# Substitutions in a minibinder against a type VI secretion protein

The target is a type VI secretion protein from Alphaproteobacteria.

Target sequence: MSIPIVTMASLAQCPHAIPATLISSATKVLVMGAPPMVMGDKGLVAGCPFQLPGPTPSPCVTLMLTGASSKILVEGKPVLKMNPGDMGVAATQAPQGPVIWVNVQAKVLAT

Starting minibinder sequence: GPREELDNFASNINDQQISDGYILLSRRDFVEDGVYYTELFYRGKDGRDYVSILSFDEKEDRIYLEFYELPQ

Predicted structure:
Amino acid sequence: MSIPIVTMASLAQCPHAIPATLISSATKVLVMGAPPMVMGDKGLVAGCPFQLPGPTPSPCVTLMLTGASSKILVEGKPVLKMNPGDMGVAATQAPQGPVIWVNVQAKVLAT
Amino acid sequence: GPREELDNFASNINDQQISDGYILLSRRDFVEDGVYYTELFYRGKDGRDYVSILSFDEKEDRIYLEFYELPQ
């Protein structure tokens, strides 16, 4: 099943609806005008207000992206596609919930 | 060189498109204003025609990839 490739122009949020800054390590390819995310690339989250009971602050700090393509490589690394397993994580590495993909280009798909 | 790099990536893209059920109708390679192009023309399962446009400008040392439905 092929799914849109995520790029730096994508709009992603942590599970608590805080937008992330997507950081791509790709320097030699543009997909629909923006660098694609590749395996190992992450999103950075600032200002997530999430608290566990108690209350104990547990903000999302990164987006862990897991949607590696099996077919398309960029600079030797699989491009990333949207994946249900994409996860916001706290500084403790605790999973905080799924990434919310608000806007992703829909033209170039990957398996 | 630029043509080889574009050919390698185009093969990668075409493999993806074939796996998605597209049928390759034709391929067009050309150079315009110092930029290398590869256009891959497809028929989709929906009976509509599409194009993958790949380009490589040596000055930018970057490959551009776009995909569009062609007008009927």
């Amino acid at each position: 099943m092929s799914i849109p490739i995520v790029t730096m122009a994508s709009l992603a949020q942590c599970p608590h609806a805080i937008p992330a800054t997507l950081i791509s390590s790709a320097t030699k390819v543009l997909v629909m005008g923006a660098p694609p995310m590749v395996m190992g690339d992450k999103g950075l989250v600032a200002g997530c207000p999430f608290q566990l009971p108690g209350p104990t602050p547990s903000p999302c700090v990164t987006l862990m992206l897991t949607g590696a393509s099996s077919k398309i490589l960029v600079e030797g690394k699989p491009v990333l596609k949207m994946n249900p397993g994409d996860m916001g994580v706290a500084a403790t590495q605790a999973p905080q919930g799924p990434v919310i993909w608000v806007n992703v280009q829909a033209k170039v798909l990957a398996t | 060189g630029p043509r080889e790099e574009l050919d390698n990536f185009a093969s990668n893209i075409n493999d993806q498109q074939i796996s998605d059920g597209y049928i390759l109708l034709s391929r067009r390679d050309f150079v315009e204003d110092g930029v290398y192009y590869t256009e891959l023309f497809y028929r989709g399962k929906d009976g509509r025609d599409y194009v993958s446009i790949l380009s490589f400008d040596e000055k930018e040392d970057r490959i551009y990839l776009e995909f569009y439905e062609l007008p009927q």

All structures and binding effects described here are predicted by computation, not measured.

1. The first candidate, F9K, gives a large predicted loss against the starting design. Binder Phe9, in helix 1, rests against target Val29 and Val74, and with lysine there the complex cannot be modelled reliably. A charged side chain is probably a poor replacement for an aromatic ring on this nonpolar patch. The starting sequence remains the working design.

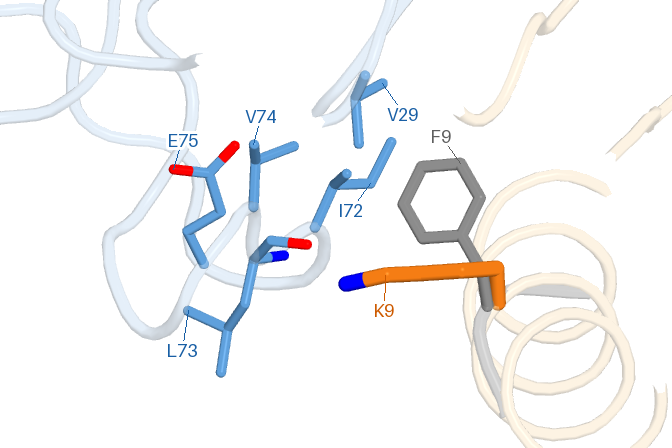
F9K overlaid on the earlier pose near target Val29 and Val74, with the old side chain in gray, the new one in orange and target residues in blue. Only one of the repeated predictions is pictured each time, with dashes for its possible hydrogen bonds; the discussion ignores those that don't recur across predictions.

2. N12F/F67Y brings a large predicted loss. In the working design, Asn12 of helix 1 hydrogen-bonds to the backbone of target Lys71 and Leu73, while binder Phe67, in strand 4, lies against target Lys107. The candidate has no dependable binding mode. A phenylalanine side chain cannot form those hydrogen bonds, but the added hydroxyl at position 67 may also contribute.

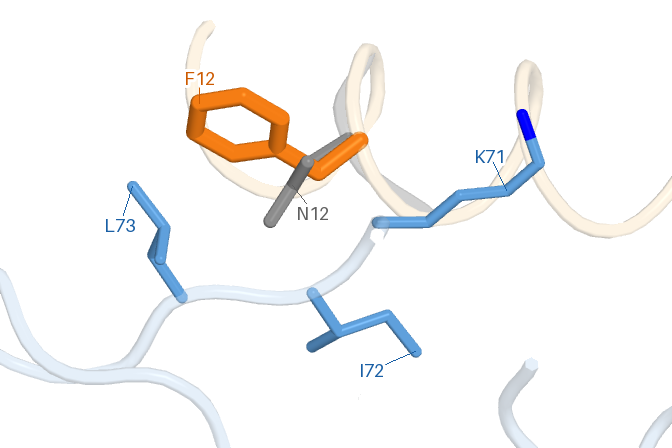
N12F overlaid on the earlier pose, with target Lys71, Ile72 and Leu73.

3. A large predicted loss follows from R62E. Binder Arg62, in the loop before strand 4, hydrogen-bonds to the backbone of target Thr27 and leans on target Lys28. The glutamate variant cannot be placed with confidence. Its shorter, acidic side chain may be unable to keep these contacts, and may repel the neighbouring binder Asp61.

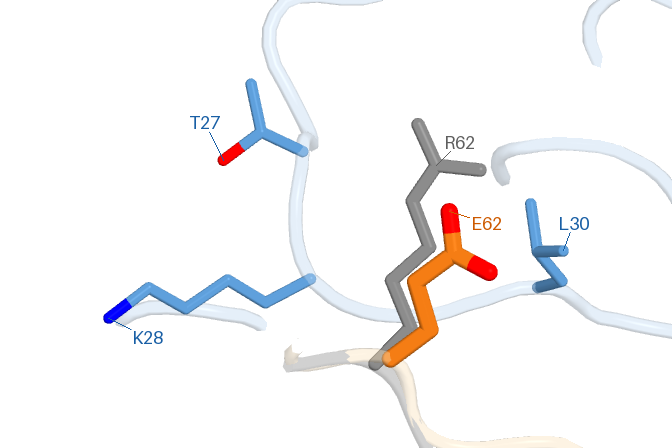
R62E overlaid on the earlier pose, with target Thr27, Lys28 and Leu30.

4. S19D/E66I yields a predicted gain and becomes the working design. In helix 1, binder Asp19 keeps the serine's contact with target Lys71 and adds a salt bridge to it. In strand 4, binder Ile66 touches target Met32 as the glutamate does, while binder Tyr68 loses its contact with that methionine. The new charge pair is a plausible source of the gain, although neither substitution is tested alone.

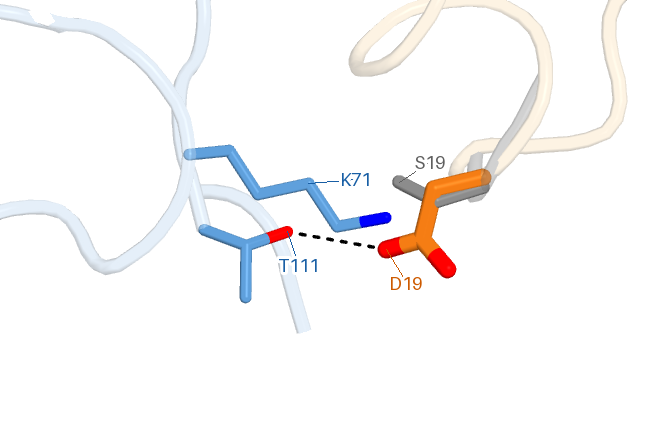
S19D beside target Lys71 and Thr111.

5. I63L produces a large predicted loss. Binder Ile63, in strand 4, forms backbone-to-backbone hydrogen bonds with target Lys28 and Leu30. Leucine preserves these and adds contact with target Val29. However, binder Phe9 no longer reaches target Val29 or Val74, and binder Asn12 loses its bond to the backbone of target Leu73. Moving the side-chain branch point appears to disturb the seating of the helix.

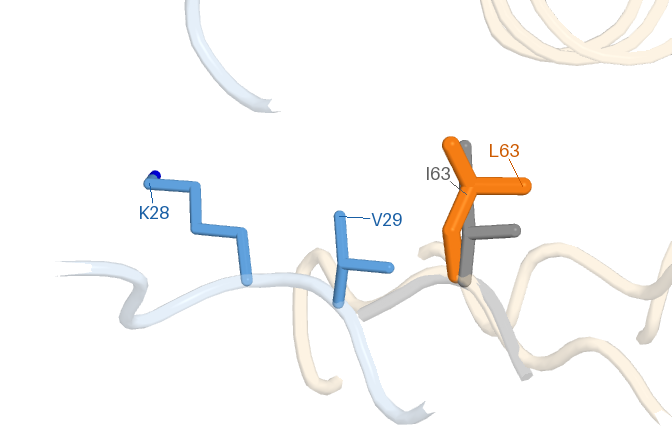
I63L beside target Lys28 and Val29.

6. For Q16I/I63L, the result is a large predicted loss. Binder Gln16, in helix 1, fits against target Ile72, Ala110 and Thr111, and hydrogen-bonds to both the backbone and side chain of that threonine. Isoleucine has no polar group to do this, and no reliable complex emerges. Since I63L is unfavorable alone, the cost of Q16I itself is unresolved.

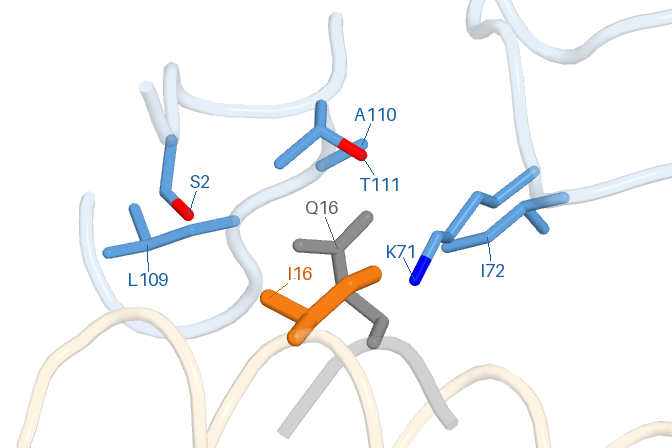
Q16I among target Ile72, Ala110 and Thr111.

7. Q16D on its own gives a large predicted loss, and the binder's placement becomes uncertain. Aspartate is shorter than glutamine and lacks its hydrogen-bond donor. It probably cannot reproduce the bonds to target Thr111, and it would put a charge beside the nonpolar target Ile72 and Ala110.

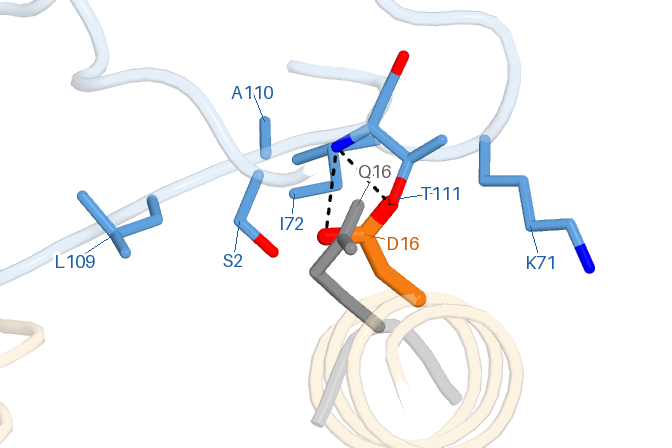
Q16D among target Ile72, Ala110 and Thr111.

8. With F9W/Y64F, the predicted loss is large. In the working design, Phe9 meets target Val29 and Val74, and binder Tyr64, in strand 4, covers target Leu30. The candidate's structure is too uncertain to assign contacts. Tryptophan may be too bulky for the valine patch, though removal of the tyrosine hydroxyl cannot be excluded as a cause.

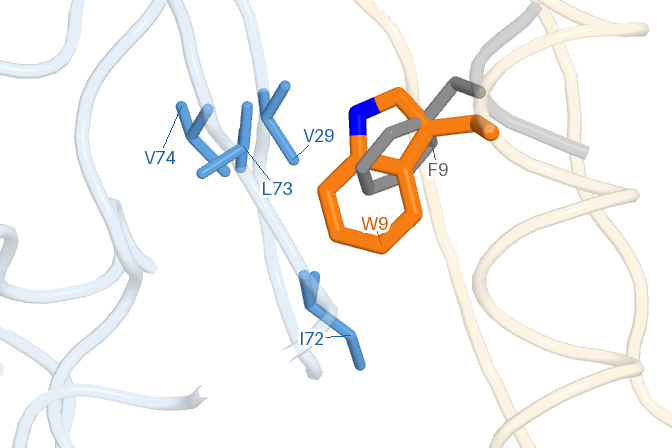
F9W near target Val29, Ile72 and Val74.

9. D57K results in a predicted loss. Neither aspartate nor lysine at this binder loop position makes lasting contact with the target, and the only interface difference is an added contact between binder Gln16 and target Leu109. The contacts do not explain the result.

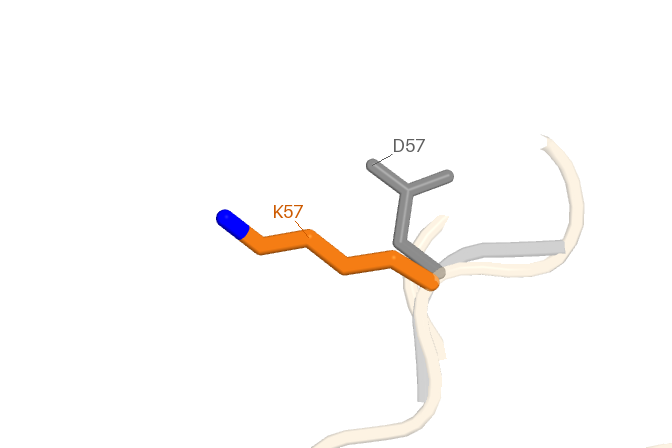
D57K, with no target residue near enough to be drawn.

10. N12E/I13V leads to a large predicted loss. In helix 1, binder Glu12 keeps the hydrogen bond to the backbone of target Leu73 but not that to Lys71, and the smaller binder Val13 loses the isoleucine's contact with target Ile72. Binder Glu5 gains a salt bridge with target Lys28, and binder Phe9 now touches target Ile72, evidently without compensating. A negative charge near the target backbone, reduced nonpolar bulk, or both may be responsible.

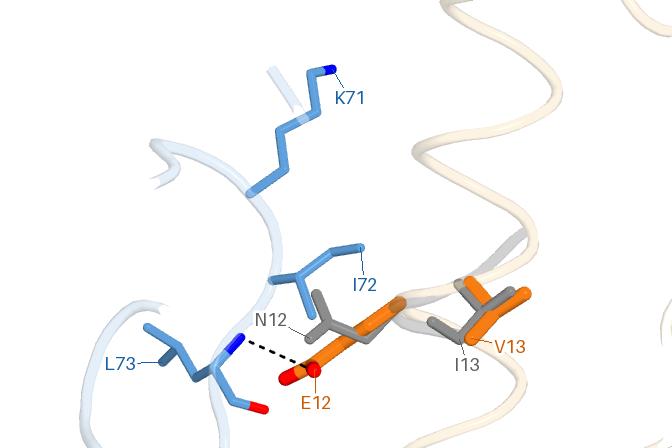
N12E/I13V beside target Lys71, Ile72 and Leu73.

11. The candidate D19E/F67D shows a large predicted loss and cannot be positioned reliably on the target. Glutamate retains the charge that pairs binder Asp19 with target Lys71 but alters its reach. Aspartate at position 67 removes the ring that lies against target Lys107. That lysine may be better served by nonpolar contact along its chain than by an opposite charge, but the two substitutions are not separated.

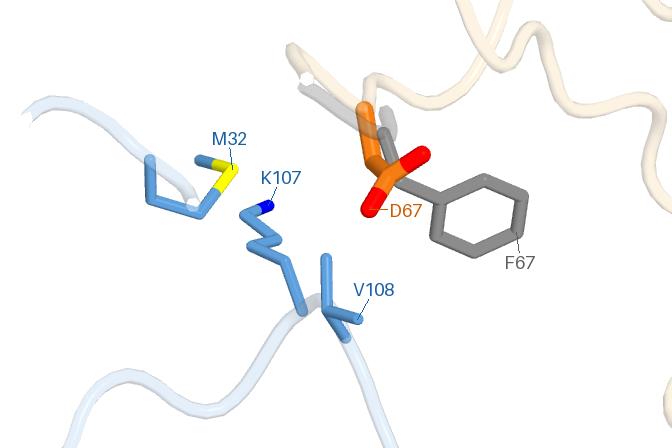
F67D overlaid on the earlier pose, with target Met32, Lys107 and Val108.

12. D20Y/I63V incurs a large predicted loss, with no well-defined complex. Binder Asp20, in helix 1, hydrogen-bonds to target Ser2, an arrangement the much larger tyrosine may not preserve. Valine at position 63 could in principle keep the backbone pairing with target Lys28 and Leu30, but it fills less space. Either change could account for the loss.

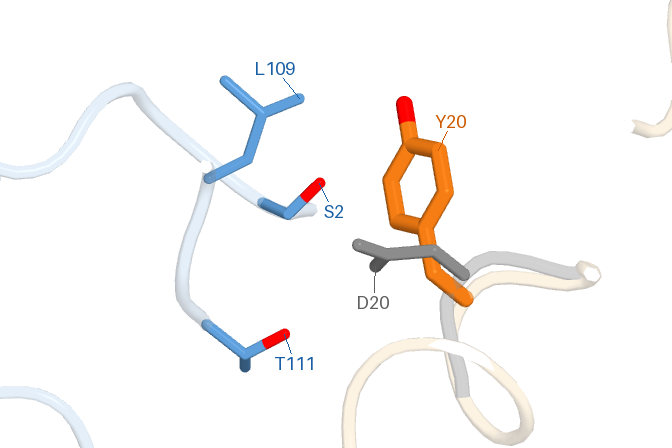
D20Y overlaid on the earlier pose, with target Ser2, Leu109 and Thr111.

13. Y64H gives a predicted gain and joins S19D/E66I in the working design. Histidine maintains the tyrosine's contact with target Leu30, and binder Arg62 now reaches that leucine as well. The smaller ring may leave room for both side chains to settle around it.

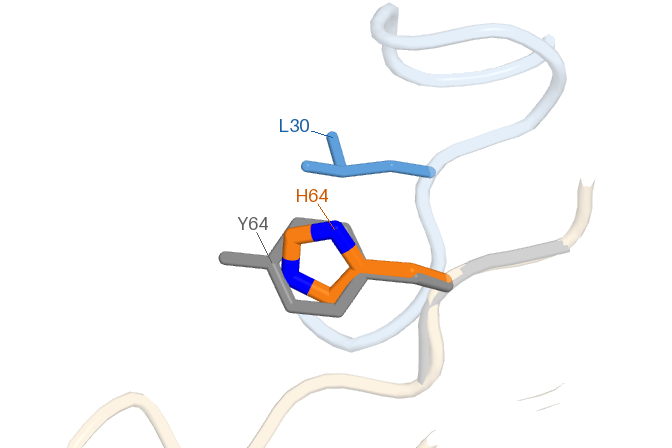
Y64H beside target Leu30.

14. R62E/I66V causes a large predicted loss. Binder Glu62 still touches target Lys28 and Leu30 but lacks the arginine's hydrogen bond to the backbone of target Thr27. Binder Val66 stays against target Met32, and binder Tyr68 regains contact there. Because R62E alone is also unfavorable in candidate 3, it is the likelier cause.

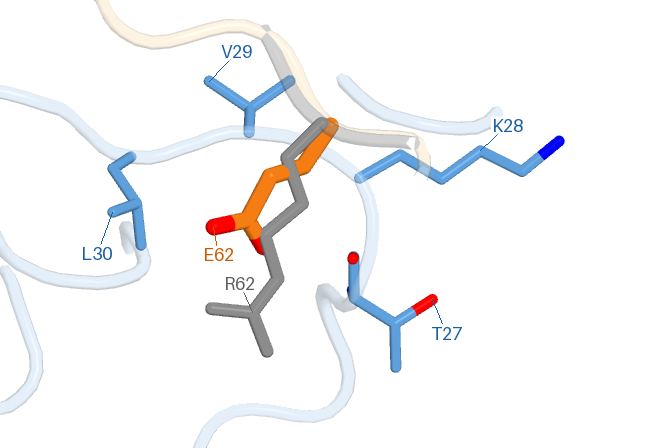
R62E beside target Thr27, Lys28 and Leu30.

15. For R62H, the predicted loss is large. Histidine retains both the hydrogen bond to the backbone of target Thr27 and the contacts with target Lys28 and Leu30. The contacts therefore offer no explanation, and keeping that bond is apparently not sufficient at this position.

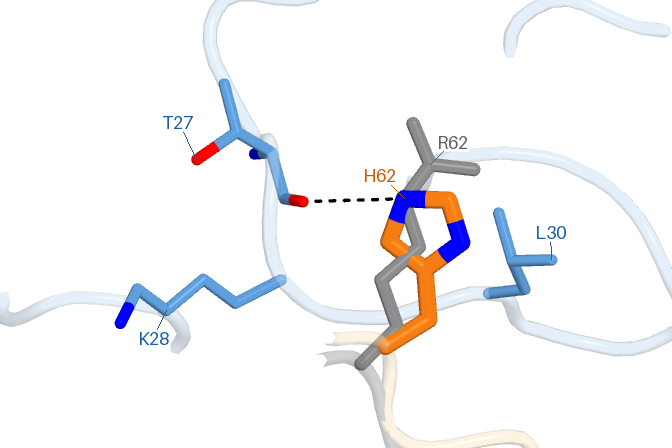
R62H beside target Thr27, Lys28 and Leu30.

16. N12Q/I66E delivers a predicted gain and is carried forward, returning position 66 to its starting residue. Binder Gln12 bonds to the backbone of target Leu73 but not Lys71, and target Ile72 is now contacted by binder Phe9 instead of Ile13. Binder Glu66 remains against target Met32, joined again by binder Tyr68. Glutamine has the same backbone partner as the glutamate of candidate 10, which may indicate that a neutral amide suits this site better, although each candidate carries a second substitution.

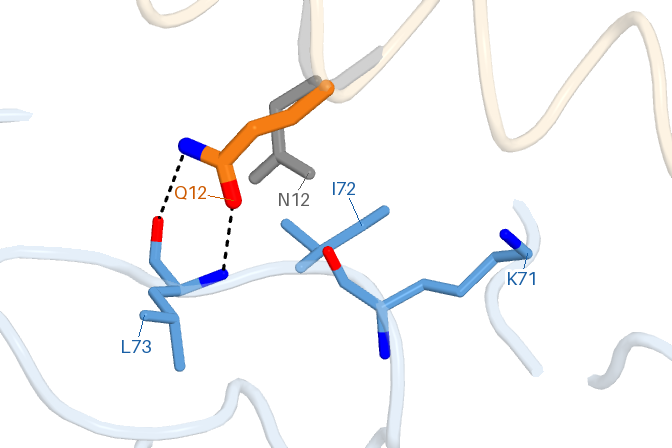
N12Q beside target Lys71, Ile72 and Leu73.

17. R62L/E66L leaves predicted binding essentially unchanged, and the working design is retained. Binder Leu62 gives up the hydrogen bond to target Thr27 while still touching target Lys28 and Leu30, and binder Leu66 keeps the contact with target Met32. Aliphatic packing at position 62 may compensate for the missing bond, or the two substitutions may offset each other.

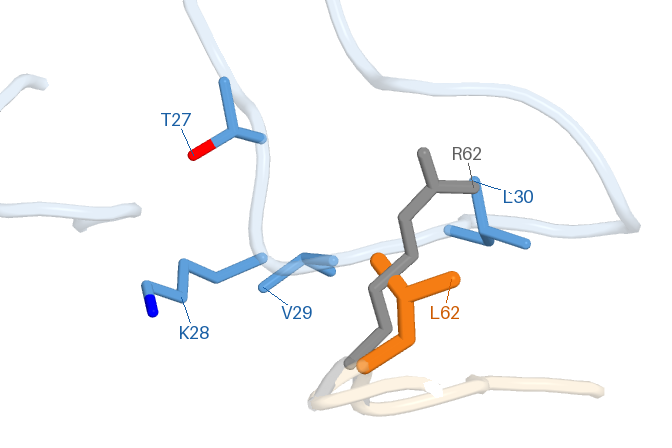
R62L beside target Thr27, Lys28 and Leu30.

The best design overall is candidate 16, which differs from the start by N12Q/S19D/Y64H. It shows a large predicted gain over the starting design, and its interface is modelled with confidence.

Final sequence: GPREELDNFASQINDQQIDDGYILLSRRDFVEDGVYYTELFYRGKDGRDYVSILSFDEKEDRIHLEFYELPQ

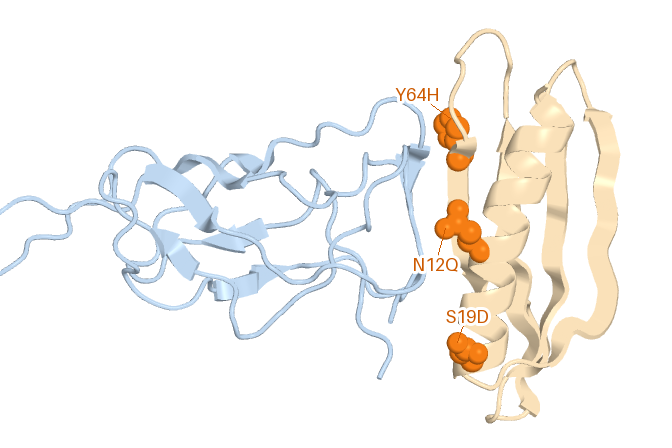
The final complex, with the target in pale blue, the binder in pale orange and the N12Q/S19D/Y64H side chains as orange spheres.

For this target, the predictions favor a binder that engages through both a helix and a strand. On the helix, they favor phenylalanine at position 9 against target Val29, Ile72 and Val74, a neutral amide at 12 for the backbone of target Leu73, and glutamine at 16 for target Thr111. Aspartates at 19 and 20 meet target Lys71 and Ser2, respectively, and isoleucine is retained at 13. The evidence for positions 12, 13, 19 and 20 comes only from paired substitutions.

On the strand and its preceding loop, the favored design pairs the backbone of binder Ile63 and Leu65 with target Lys28, Leu30 and Met32, and binder Asp61 forms a salt bridge with target Lys28. Histidine is preferred to tyrosine at 64, and arginine suits 62, where leucine may be tolerated. Binder Phe67 lies against target Lys107, while position 66 appears to accept either acidic or aliphatic side chains beside target Met32.

The predictions disfavor lysine at binder positions 9 and 57, aspartate at 16, glutamate or histidine at 62, and even the conservative leucine at 63. Larger aromatics at 9, 12 and 20, and tyrosine or aspartate at 67, also accompany large predicted losses, though only in combination with other substitutions.